The starting design is a 67-residue minibinder aimed at a protein-tyrosine-phosphatase from the PVC group.

Target sequence: MKRTIVFVCTGNICRSPMAEYLFRAHIASQSDIRVCSAGVMTGYGQPASRYAVKAMNELGVDMNAHRSQPVTQELVDAAELLVVMTEGHRDVLLSRYPQAASRVALLKSFDTQARDVDVLDPIGLSLDVYRHVRDEIAAALWGLDLQLQENKPEEEK

Starting design: GVEVLQILEGANFVMVKVRAEGKESIKLVPKSVISEYLPPDATSEERKRVAAELAKERVREMLARQQ

The binder lays its third strand against a target helix, pairing the backbone of its Ile26 with that of the target's Ala25. Its second strand touches the target's Leu59, Asp135 and Ala138, while its second helix reaches Trp142, Asp145 and Gln149. Nothing here was measured: all structures and binding effects are computational predictions. Each design is compared with the reference, the best design up to that point.

## Tyrosine at 27

Quick sanity check on K27Y: predicted gain, loss, or wash? A large loss. The binder's Lys27, on the third strand, lies against the target's His26 and hydrogen bonds to its backbone. With tyrosine, no reliable binding arrangement emerges, perhaps because a rigid ring cannot copy lysine's flexible reach. Lys27 stays.

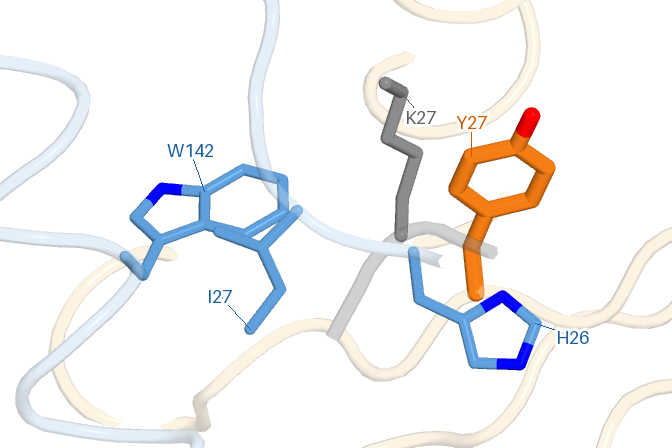
K27Y near the target's His26, Ile27 and Trp142, with the old side chain gray, the new one orange and target residues blue. These views use one predicted model apiece and draw its polar contacts as dashes; some don't hold up in repeat predictions, and the text doesn't count them.

## Isoleucine at 23

If K23I were the only difference from the reference, would predicted binding remain the same? No, it would increase. Lys23, on the binder's third strand, has no lasting contact, whereas isoleucine settles against Ala28 and Ser29 in a target loop. That nonpolar packing probably outweighs a lost contact between the binder's Asn12 and the target's Asp135. This becomes the reference.

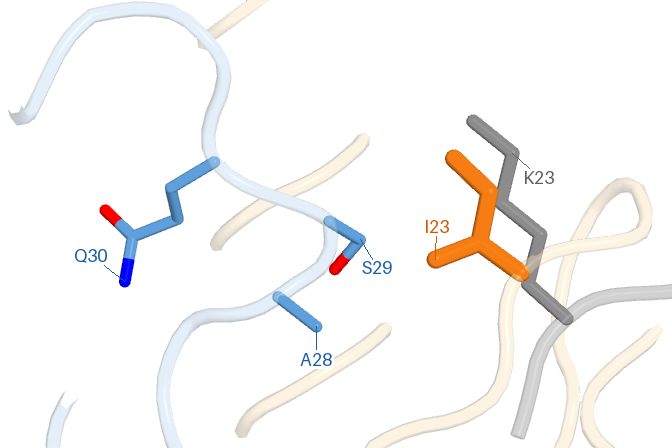
K23I beside the target's Ala28, Ser29 and Gln30.

## Histidine at 58

Could R58H cost the binder some of its grip? Yes, the modelled grip loosens. From the binder's second helix, Arg58 rests on the target's Trp142 and Gln149 and forms a salt bridge with Asp145. The shorter, mostly neutral histidine keeps Trp142 but misses Gln149 and offers Asp145 only a hydrogen bond. Losing the charge pair is the likely cost, and the swap is dropped.

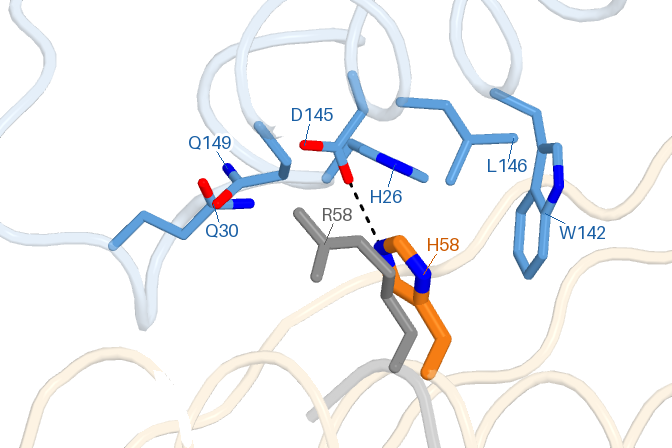
R58H with the target's Trp142, Asp145 and Gln149.

## Leucine at 13

Is this a worse binder after F13L? Yes, it is predicted to bind far worse. Phe13, on the binder's second strand, covers the target's Asp135 and Ala138, and the leucine version finds no convincing placement. A broad, flat ring may be needed here, so Phe13 remains.

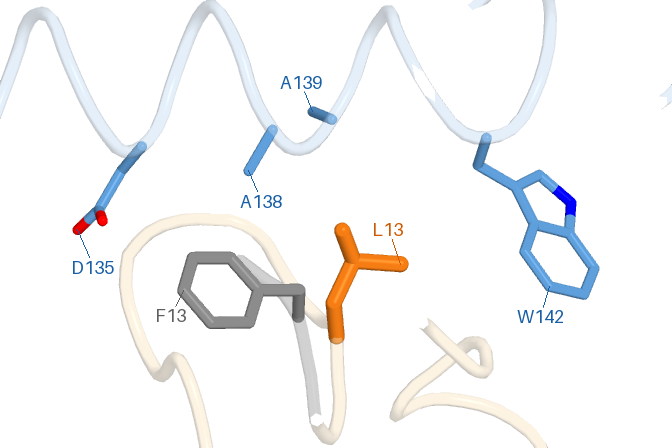
F13L facing the target's Asp135, Ala138 and Ala139.

## Arginine at 12

What does N12R do to the computed strength of the complex? It strengthens it. Asn12, in a binder loop, only grazes the target's Asp135 and Ala139. Arginine packs against both and forms salt bridges with Asp111 and Glu136. A long, positive side chain appears well matched to this acidic patch, and the swap carries forward.

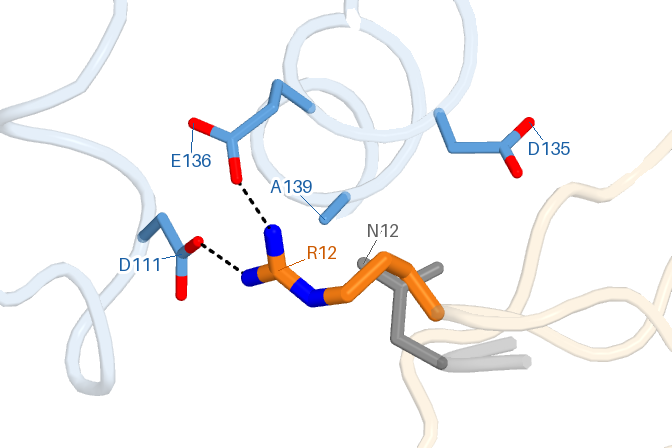
N12R among the target's Asp111, Asp135, Glu136 and Ala139.

## Histidine at 58, with Arg12 present

Is R58H on this reference a predicted gain, loss, or wash? A large loss. The binder again trades its salt bridge with the target's Asp145 for a hydrogen bond, and gives up both packing and hydrogen bonding with Gln149. An unfavorable approach between the binder's Arg65 and the target's Lys152 disappears, but that evidently does not compensate. The reference holds.

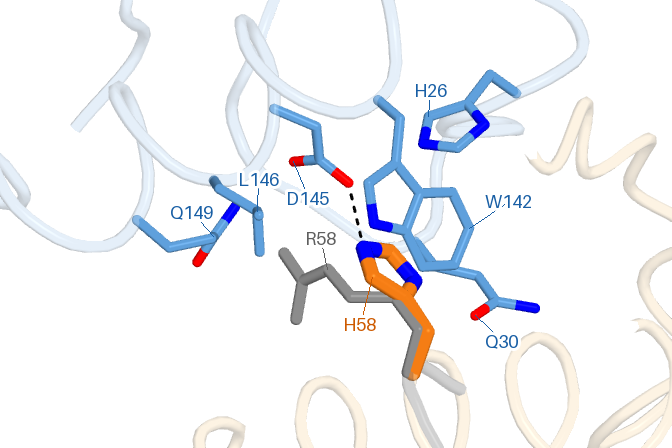
R58H alongside the target's Trp142, Asp145 and Gln149.

## Phenylalanine at 28

With L28F as the only difference, would predicted binding stay the same? No, it would increase. Leu28, on the binder's third strand, touches the target's Leu22 and Ala138. Phenylalanine keeps these and adds His26 and Leu141, apparently filling a largely hydrophobic space between target helices. The binder's Phe13 also gains contact with Ala139, and its Ile26 a backbone hydrogen bond to His26. This is the new reference.

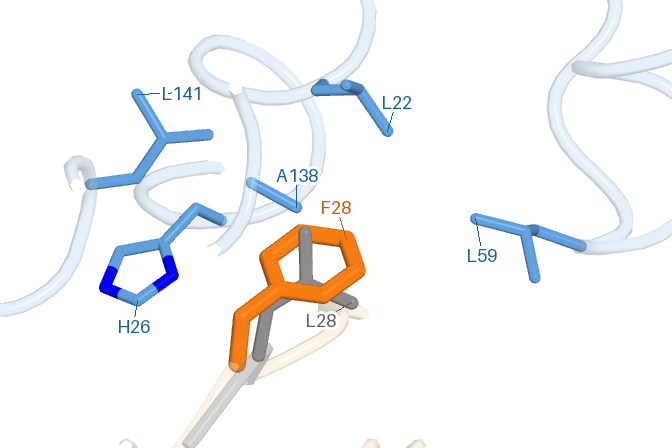
L28F amid the target's Leu22, His26, Ala138 and Leu141.

## Serine at 11

Could A11S loosen the binder's grip? No, the modelled grip stays about as before. Neither alanine nor serine at this binder loop position steadily touches the target. Elsewhere, the binder's Arg65 gains a hydrogen bond to the target's Gln149, without clear benefit. Ala11 stays.

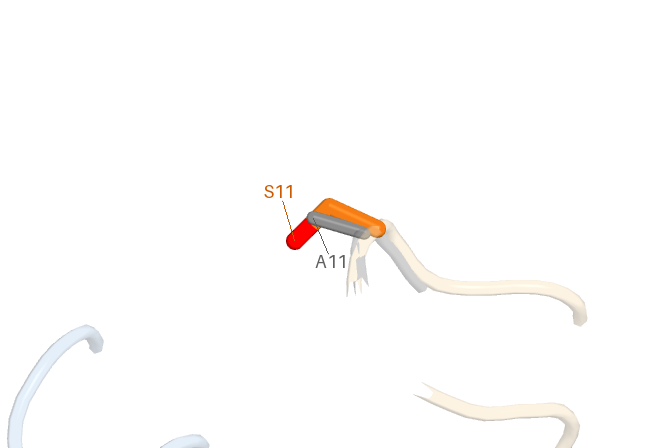
A11S, with no target residue close enough to draw.

## Threonine at 59

Does V59T make this a worse binder? No, it is expected to bind about the same. Valine and threonine are similar in shape, and from the binder's second helix each merely brushes the target's Ser29. The swap is not kept.

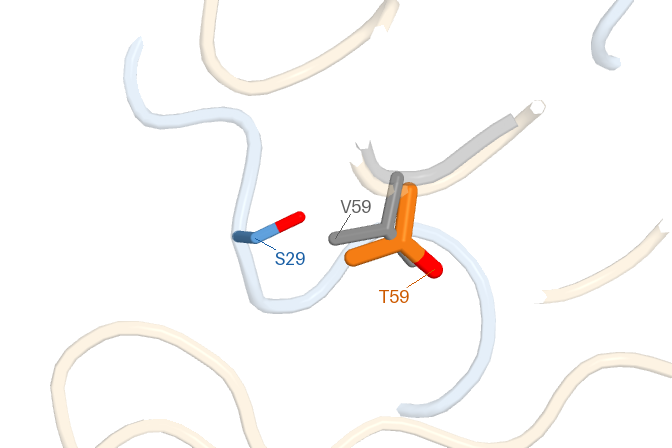
V59T near the target's Ser29.

## Positions 12, 28 and 59

What does R12N/F28I/V59T do to the computed strength of the complex? It weakens it greatly. The binder's Asn12 lacks arginine's salt bridge to the target's Asp111. Its Ile28 retains Ala138 but loses Leu22, His26 and Leu141, while Thr59 only skims Gln30. Packing by the binder's Phe13, Met15 and Ile23 also thins.

Since V59T alone made little difference, the other swaps are the likelier causes, though their shares cannot be separated. None carries forward.

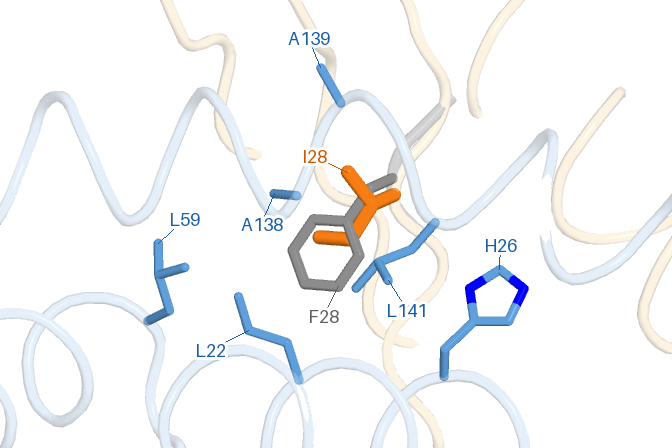
F28I with the target's Leu22, His26, Ala138 and Leu141.

## Positions 10, 58 and 62

A quick check on G10L/R58H/M62R: predicted gain, loss, or wash? A gain. In a binder loop, Leu10 lightly touches the target's Leu59, Arg134 and Asp135, where glycine had no steady contact. His58 keeps Trp142 and hydrogen bonds to Asp145, but surrenders arginine's salt bridge and its packing on Leu146 and Gln149. One helical turn along, Arg62 retains methionine's contact with Gln30, reaches Gln149 and forms its own salt bridge with Asp145.

Arg62 plausibly supplies what R58H alone took away, but the design does not isolate any swap's contribution. All three enter the reference.

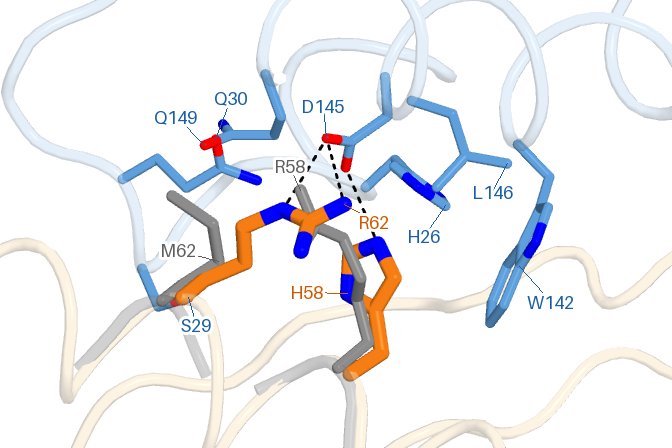
R58H and M62R with the target's Gln30, Trp142, Asp145 and Gln149.

## Phenylalanine at 30

If only P30F were changed, would predicted binding remain the same? No, it would fall sharply. Pro30, on the binder's third strand, sits against the target's Trp142, and phenylalanine leaves no dependable model of the complex. Its bulk may not fit, or proline's backbone rigidity may matter. Pro30 stays.

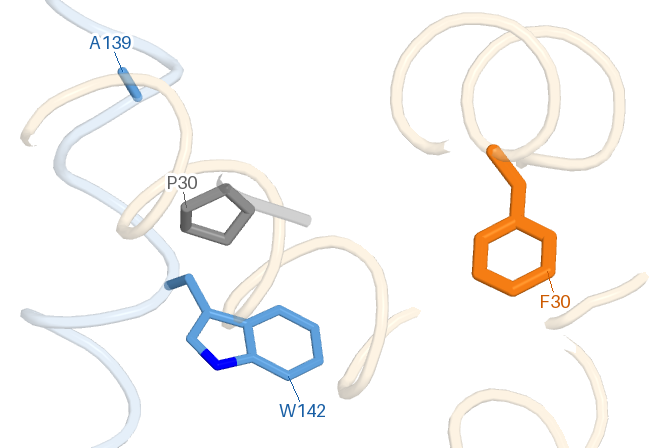
P30F, laid onto the earlier design's pose, near the target's Ala139 and Trp142.

## Leucine at 24

Might E24L cost some grip? No, the modelled grip hardly changes. Glu24, on the binder's third strand, grazes the target's Ala28, and leucine makes only glancing contact with Ala25 and Ala28, probably too little to reward its hydrophobicity. The binder's Lys17 also gains a hydrogen bond to the backbone of the target's Leu59. The reference stands.

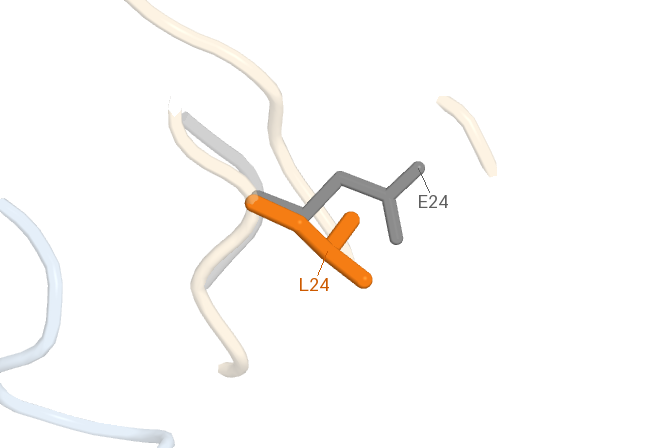
E24L, shown with no target residue near enough to include.

## Glycine at 17

Is the binder worse after K17G? No, it is predicted to bind about the same. Lys17, on the binder's second strand, has only a faint contact with the target's Leu59, so glycine seems to forfeit little. The swap is not adopted.

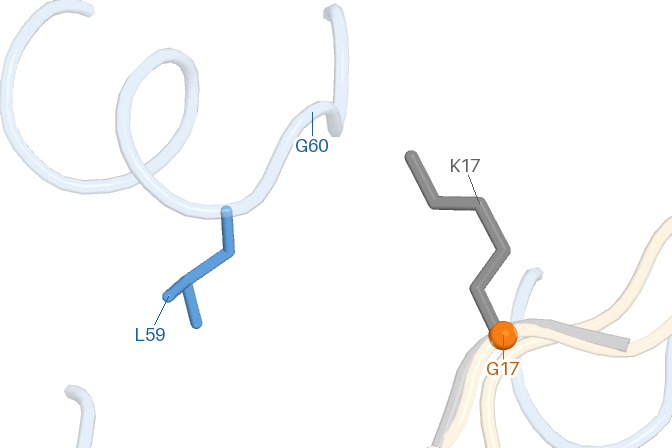
K17G beside the target's Leu59 and Gly60.

## Isoleucine at 29

What does V29I do to the complex's computed strength? Nothing notable. From the binder's third strand, both residues lean on the target's Trp142, and the extra carbon finds no new partner. The binder's Arg65 also comes near the target's similarly charged Lys152. Val29 remains.

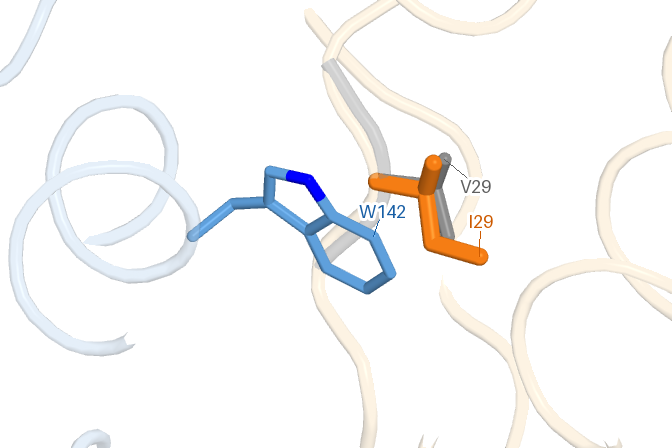
V29I against the target's Trp142.

## Alanine at 33

Is V33A a predicted gain, loss, or wash? A wash. Val33, in the binder's first helix, scarcely reaches the target's Trp142, so losing that contact with alanine appears to cost little. The reference is unchanged.

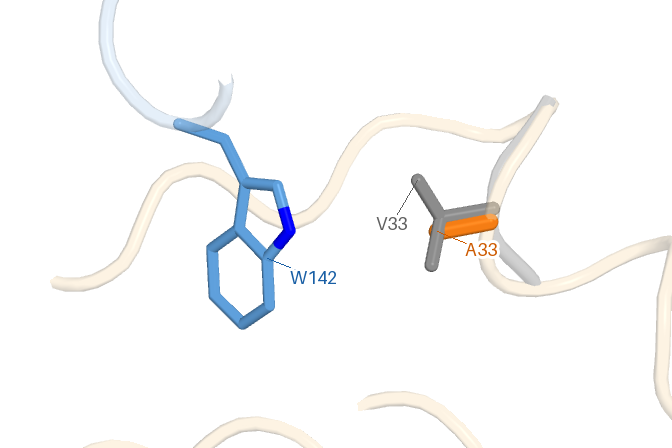
V33A near the target's Trp142.

## What this target wants

The best design carries G10L/N12R/K23I/L28F/R58H/M62R. It is predicted to bind far better than the start, with a confidently modelled interface.

Final design: GVEVLQILELARFVMVKVRAEGIESIKFVPKSVISEYLPPDATSEERKRVAAELAKEHVRERLARQQ

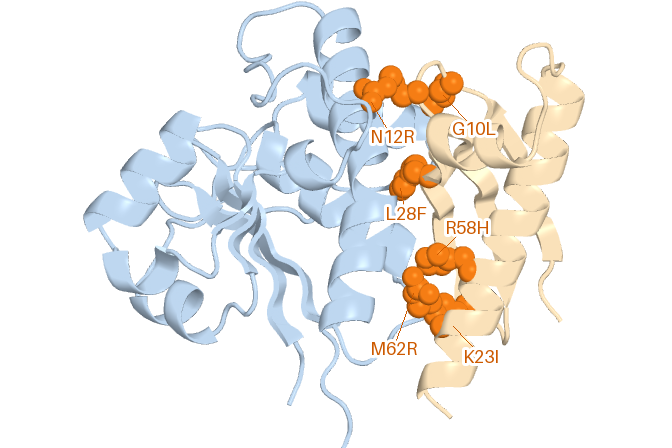
The final complex, with the target pale blue, the binder pale orange and side chains that differ from the start as orange spheres.

The predictions favor a nonpolar center along the binder's strands: Phe28 against the target's Leu22, His26, Ala138 and Leu141, Phe13 over Asp135, Ala138 and Ala139, and Ile23 on Ala28 and Ser29. The binder's Val29 and Pro30 rest on Trp142, while its Ile26 and Lys27 hydrogen bond to the backbone at Ala25 and His26.

Around that center, they favor long, positive side chains facing the target's acids: Arg12 toward Asp111, and an arginine at binder position 58 or 62 toward Asp145.

They argue against leaving Asp145 without a charged partner, replacing Phe13 or Phe28 with smaller aliphatic residues, or putting bulky aromatics at binder positions 27 and 30. The swaps tried at binder positions 11, 17, 24, 29, 33 and 59 leave predicted binding about where it was.